# Substitutions in a nanobody against an SCP2 domain-containing protein

The target was an SCP2 domain-containing protein from unclassified Oceanospirillaceae.

Target sequence: MLDLEDLFQQMQQRFNAQAAENIEAVFQYNLSDQQAFSCEIKDASCSFKSGVHAAPDIVLTLSSDLIVEIIAGQADAMPAFMEGSIVAEGDLTLAPALASLFANANE

Starting nanobody, numbered sequentially along the chain: QVQLQESGGGLVQAGGSLRLSCAASGSSVSDYDMTWYRQAPGKQREWVATMKKDGRTYYASSVEGRFTLSRDNAKNTVYLQMNSLKPEDTAVYYCNLYYDDDDYWGQGTQVTVSS

Predicted structure:
């Protein structure tokens, strides 16, 4: 079982505020094997909450193992999108921003 | 202060249609992003569709092409038109209004699609 508070801390540490300067959006992460969480980007900051957000702009569905691997730099998001391991719905113009918002170790 | 009431749910056969309503009081629906979620027994709440304050709409892949959002500002109501319903659309449907950390949820309306 993934510890969401620990994940939030790891994602917060990787957050790129400069990449977020012109973004105001809610990214919802539906984890296929446990509770969803959301990341709200506003004022060049990110805020994480467990559970679904009231008004997501883009909804991402993936396994908890995959998101941990991506944050650790052990997997790349783009190949995962292309093979269907991450499904994105909603405002898809936001999907490319994820790589710049949460830099991984293997950029 | 803002109150939401969903209505329009019911029992319908597969292939049928329903229109859900989310009527608001206490504030204008046009000042908020509107979202429909649904929750089937034993499952997590699932995002269905969003209408942004500026009128842009987004739909989950599972409903795109079958469900349509609309808004009637004079009645202060948002609608979800659901066509070509399938048994897997069976759920309690919830509407939400959201703006600037204010979020308001309705109590839900049951939709049951029989095969």
């Amino acid at each position: 079982m993934l510890d969401l508070e620990d994940l939030f801390q790891q994602m917060q540490q990787r957050f790129n505020a400069q990449a977020a300067e012109n973004i105001e959006a809610v990214f919802q992460y539906n984890l296929s094997d446990q509770q969803a969480f959301s990341c709200e980007i506003k004022d060049a900051s990110c805020s994480f909450k467990s559970g679904v957000h009231a008004a997501p702009d883009i909804v991402l569905t993936l396994s908890s193992d995959l998101i941990v691997e991506i944050i650790a730099g052990q997997a790349d998001a783009m190949p995962a999108f292309m093979e269907g391991s991450i499904v994105a719905e909603g405002d898809l113009t936001l999907a490319p921003a994820l790589a710049s918002l949460f830099a991984n170790a293997n950029e | 202060q803002v109150q939401l009431q969903e209505s329009g749910g019911g029992l319908v056969q597969a292939g049928g249609s329903l229109r859900l309503s989310c009527a608001a009081s206490g504030s204008s629906v046009s000042d908020y992003d509107m979202t429909w979620y649904r929750q089937a027994p034993g499952k997590q709440r699932e995002w269905v569709a969003t209408m942004k304050k500026d009128g842009r709409t987004y739909y989950a892949s599972s409903v795109e092409g079958r469900f349509t959002l609309s808004r009637d500002n004079a009645k202060n109501t948002v609608y979800l038109q659901m066509n070509s319903l399938k048994p897997e659309d069976t759920a309690v449907y919830y509407c939400n209004l959201y703006y600037d950390d204010d979020d308001y949820w309705g109590q839900g309306t049951q939709v049951t699609v029989s095969s």

All structures and binding effects described here were computed, not measured.

## 1. T57I

Basically, T57I pushed predicted binding upward. Neither threonine nor isoleucine at this CDR2 position touched the target steadily, so the contacts left the gain unexplained. This variant became the parent, the design on which further substitutions were made.

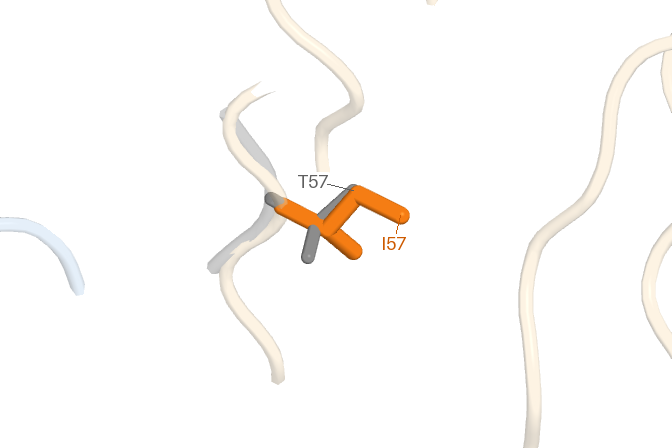
T57I, with the old side chain gray and the new one orange; target residues, blue in other close-ups, are too distant to appear. In every panel, a dashed line is a polar contact in that particular model; the description keeps to bonds found in a majority of the models.

## 2. Y98T

Against the target, the Y98T form was predicted to perform far worse than the parent. Tyr98 in CDR3 had packed against the target's His53, Ala54 and Ala55 loop, whereas the variant could not be placed reliably. A small polar side chain may have suited that surface poorly. Tyr98 stayed.

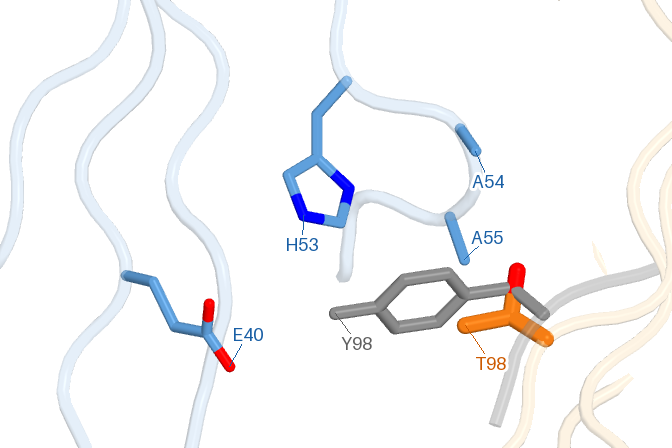
Y98T with target Glu40, His53, Ala54 and Ala55.

## 3. Y99E, D101G and D103E

Here Y99E, D101G and D103E, all in CDR3, were examined together. Predicted binding was enhanced. Position 99 made no lasting contact before or after. Gly101 removed a negative charge near target Glu40, while the longer Glu103 still packed on target Ala54 and added a salt bridge to target Lys49. Better charge matching probably helped, although no single substitution could be credited. All three were carried forward.

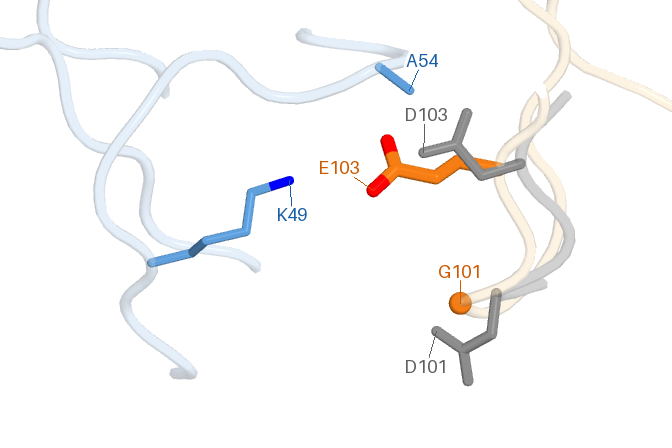
D103E and D101G with target Lys49 and Ala54.

## 4. S28T

S28T moved predicted binding essentially nowhere. This CDR1 position had no regular contact with the target, with or without the extra methyl group. The parent kept Ser28.

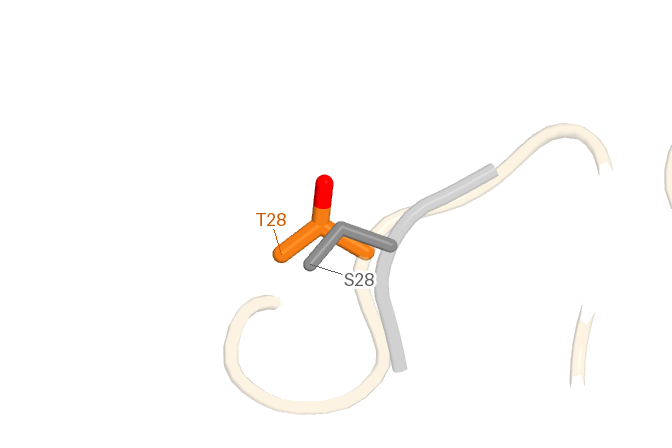
S28T, with no target residue near enough to draw.

## 5. Y98H

The Y98H form fared far worse than the parent in prediction. In this parent, Tyr98 hydrogen-bonded to target Glu40 as well as resting on His53, Ala54 and Ala55. Histidine yielded no trustworthy binding geometry, suggesting that a smaller, more polar ring was a poor stand-in. Tyrosine was retained.

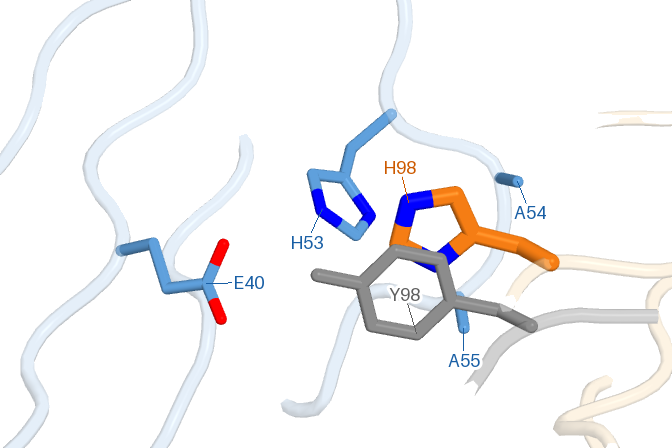
Y98H with target Glu40, His53, Ala54 and Ala55.

## 6. T50I

Here T50I was examined, and computed binding was about unchanged. Thr50 in CDR2 had only grazed target Pro56. Isoleucine packed on target Ala55, and binder Asn96 gained a hydrogen bond to the target's Ala54 backbone. These additions brought no clear benefit, and Thr50 remained.

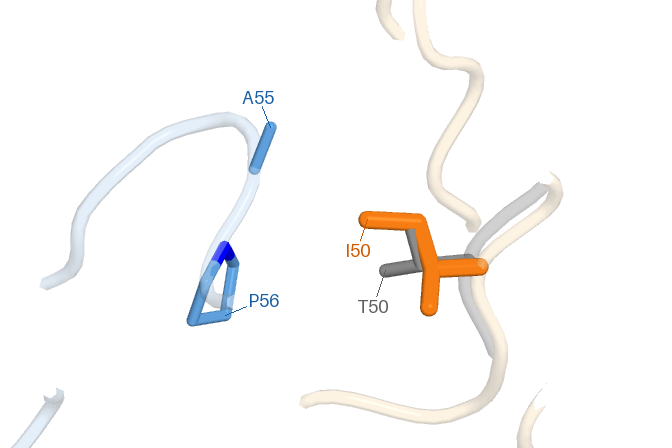
T50I with target Ala55 and Pro56.

## 7. D33R

D33R drove predicted binding sharply downward. Asp33 in CDR1 had merely brushed target Ala55, and the arginine variant had no dependable placement on the target. So faint a contact did not explain the loss, though arginine's bulk or reversed charge may have been hard to accommodate. Asp33 was kept.

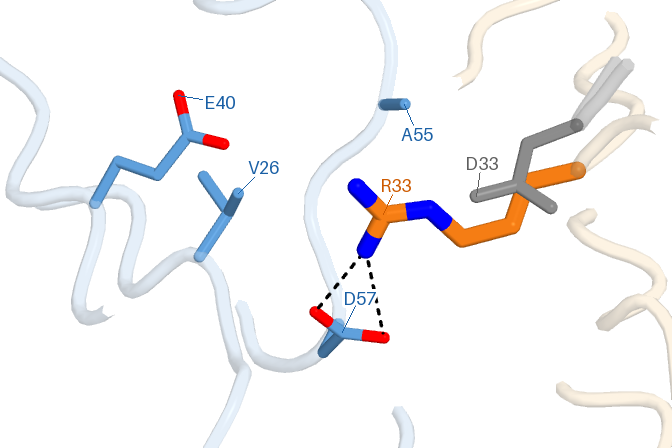
D33R with target Val26, Glu40, Ala55 and Asp57.

## 8. N96E

Against the target, the N96E form was modelled on a par with the parent. Both side chains packed on target Ala54 from CDR3. Elsewhere, binder Asp33 gained packing on target Ala55, while binder Trp105 lost its contact with Ala54. A longer, flexible side chain seemed tolerable, but was not adopted.

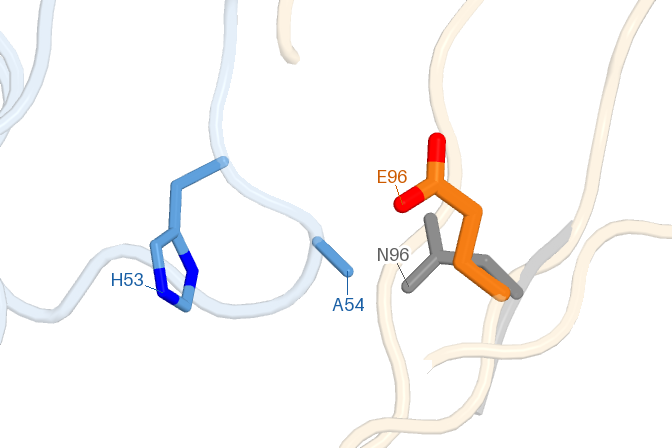
N96E with target His53 and Ala54.

## 9. N96H

Next N96H was examined. Predicted binding was greatly diminished by it. Histidine still lay against target Ala54, and binder Asp33 again picked up target Ala55, so the contacts offered no explanation. Perhaps a rigid ring fitted less easily than asparagine or glutamate. Asn96 stayed.

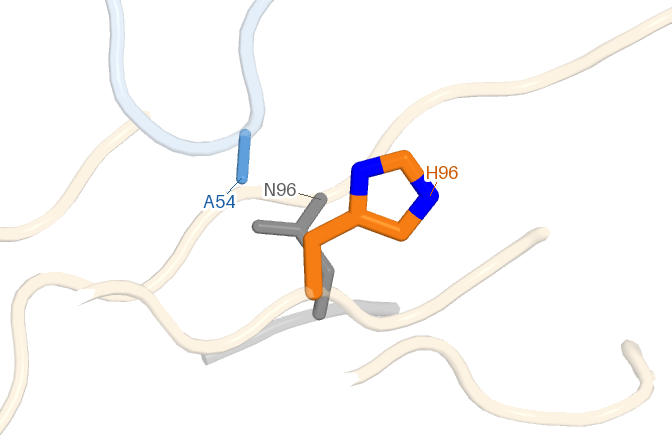
N96H with target Ala54.

## 10. Y58A

Basically, Y58A pushed predicted binding far down. Tyr58 in CDR2 had covered target Gly90 and Asp91 and hydrogen-bonded to Asp91, whereas alanine reached only Gly90. Binder Tyr37 and Gln44 also lost hydrogen bonds to target Gln28 and the Gln34 backbone, respectively. New contacts from binder Tyr37 to target Ala54, and from binder Lys52 to target Ala55 and Asp57, did not compensate. The ring probably helped seat the nanobody, and it was retained.

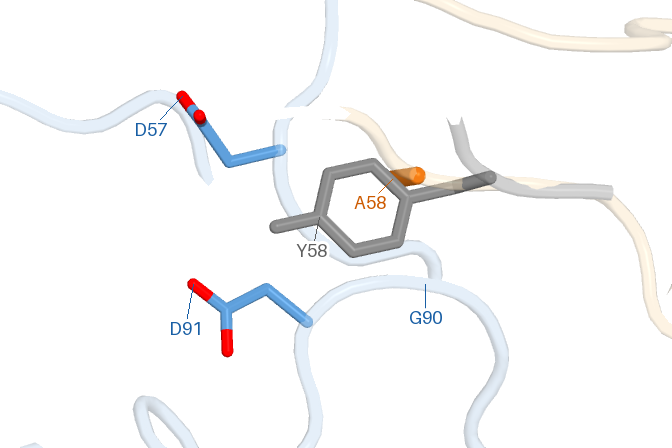
Y58A with target Asp57, Gly90 and Asp91.

## 11. Y32Q

The Y32Q form was predicted to outperform the parent. Neither residue at this CDR1 position held on to the target, but contacts shifted elsewhere. Binder Tyr37 gained packing on target Ala54, and binder Glu103 hydrogen-bonded to that alanine's backbone.

On the other side of the ledger, binder Asp33 approached the like-charged target Asp57. Binder Tyr58 lost its hydrogen bond to Asp91, Tyr98 its packing on Ala54, and Asp100 its salt bridge to target Lys42. The benefit was presumably indirect, and these mixed changes did not settle its cause. This variant became the parent.

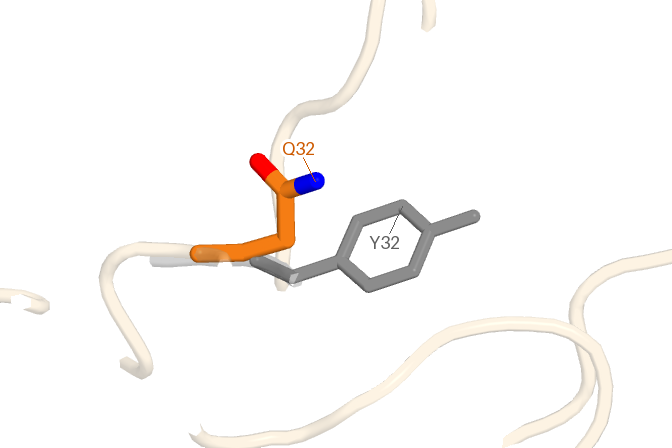
Y32Q, with no target residue close enough to show.

## 12. Y58H, E103W and Y104F

Here Y58H, E103W and Y104F were examined together. Modelled binding was severely diminished, and no convincing complex emerged. In the parent, Tyr58 lay on target Gly90 and Asp91, and Tyr104 skimmed target Ala54. Glu103 paired with target Lys49, packed on His53 and Ala54, and hydrogen-bonded to the Ala54 backbone. Tryptophan could not form that salt bridge, but the blame could not be assigned to one substitution. None was kept.

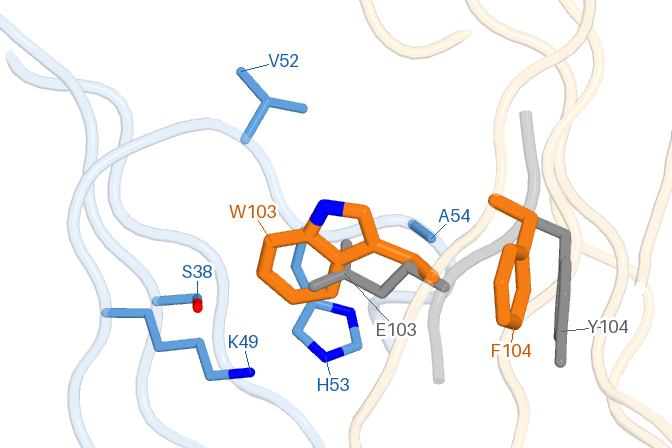
E103W and Y104F with target Ser38, Lys49, Val52, His53 and Ala54.

## 13. Y104F

Alone, Y104F left predicted binding about where it was. Removing this CDR3 hydroxyl cost only a marginal touch on target Ala54. The previous loss therefore more likely came from Y58H, E103W or the combination. The parent kept Tyr104.

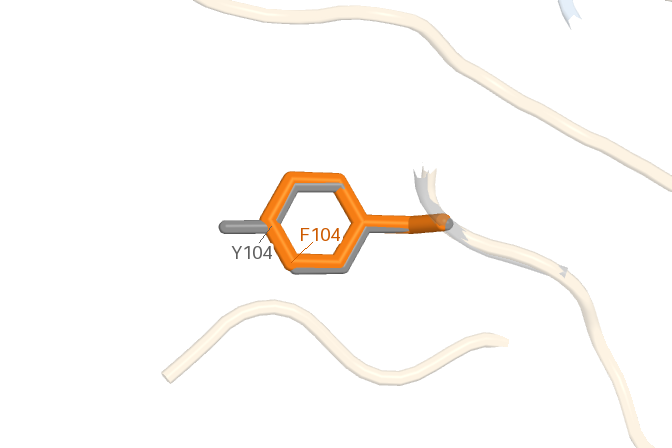
Y104F, with no target residue within drawing distance.

## 14. Y98V

Against the target, the Y98V form was predicted to match the parent roughly. Tyr98 had hydrogen-bonded to target Glu40 and packed on Glu40, His53 and Ala55, while valine packed on Ala54 and Ala55. Neither the ring nor the hydrogen bond appeared essential here. Nonpolar packing may have been what valine supplied better than threonine or histidine, although those were tried in earlier parents. Tyr98 remained.

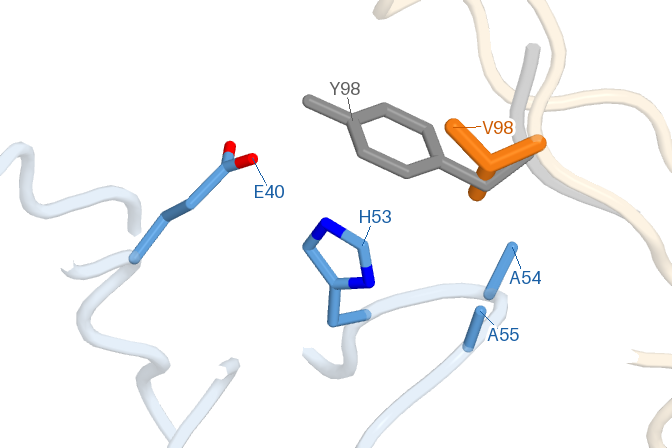
Y98V with target Glu40, His53, Ala54 and Ala55.

## 15. Y58A

Here Y58A was examined again, now with Gln32 present. Predicted binding was again greatly diminished, this time with no well-defined arrangement on the target. Tyr58 already lacked its hydrogen bond in this parent, which pointed to packing over target Gly90 and Asp91 as its main contribution. It was retained.

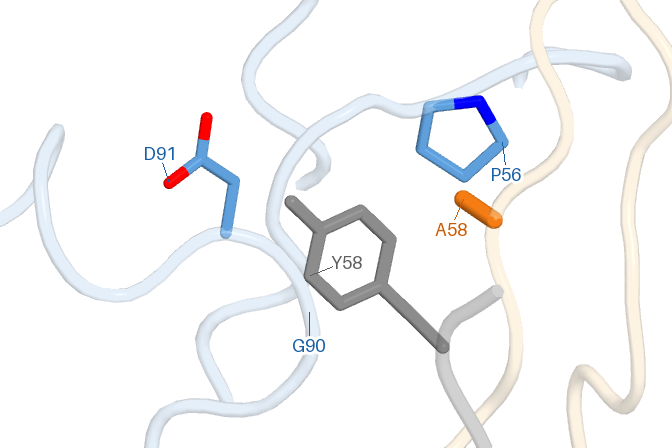
Y58A with target Pro56, Gly90 and Asp91.

## 16. T50V

T50V sent predicted binding steeply downward. Valine, like threonine, only grazed target Pro56. Binder Asp33 left target Asp57 and packed on Ala55, binder Thr35 packed on Ala54, and binder Lys52 hydrogen-bonded to the Ala55 backbone. These seemingly favorable shifts did not explain the loss. Nor did removal of the hydroxyl alone, since isoleucine had been tolerated in an earlier parent. Thr50 stayed.

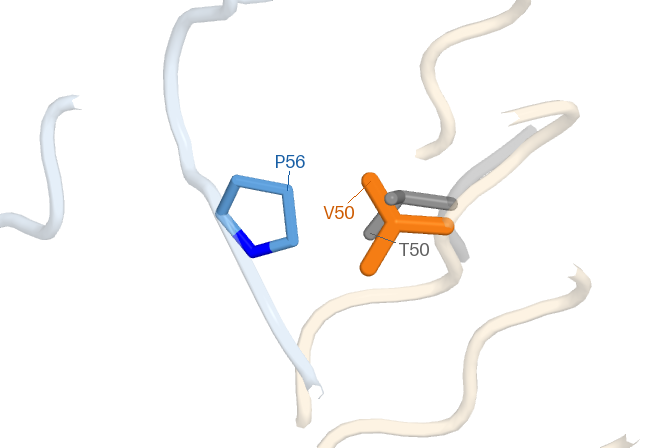
T50V with target Pro56.

## The best design and what the target favored

Variant 11 was the best overall, carrying Y32Q, T57I, Y99E, D101G and D103E. Its interface was modelled with confidence, and it was predicted to bind far better than the starting nanobody.

Final sequence: QVQLQESGGGLVQAGGSLRLSCAASGSSVSDQDMTWYRQAPGKQREWVATMKKDGRIYYASSVEGRFTLSRDNAKNTVYLQMNSLKPEDTAVYYCNLYEDGDEYWGQGTQVTVSS

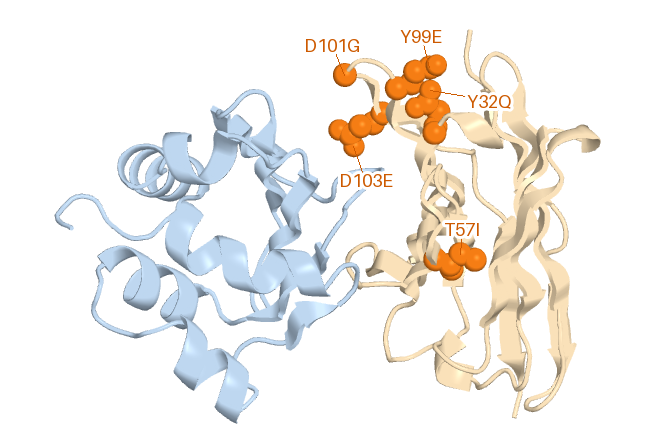
The whole final complex, with the target pale blue, the binder pale orange and the side chains that differ from the start as orange spheres.

The predictions favored a binder that covered two target patches. The first, the loop from Val52 to Asp57, met binder Thr35, Tyr37, Arg45, Trp47, Lys52, Asn96, Tyr98, Glu103 and Trp105. Aromatic side chains packed on it, polar groups bonded to its backbone, and Lys52 paired with Asp57. The second, Glu89 to Asp91, met binder Trp47 and Tyr58 through packing, Ser61 through hydrogen bonding and Arg56 through a salt bridge. Many of these binder positions were never varied, so their roles rested on modelled contacts alone.

Among the tested positions, the predictions favored tyrosine at 58, tyrosine or valine at 98, asparagine or glutamate at 96, and threonine or isoleucine at 50. As part of a combined change, they favored glutamate at 103 facing target Lys49 and no acid at 101 beside target Glu40. Gln32 and Ile57 helped without steady target contact. The choices to avoid, by prediction, were alanine at 58, threonine or histidine at 98, histidine at 96, arginine at 33, valine at 50, and the combination of Y58H, E103W and Y104F.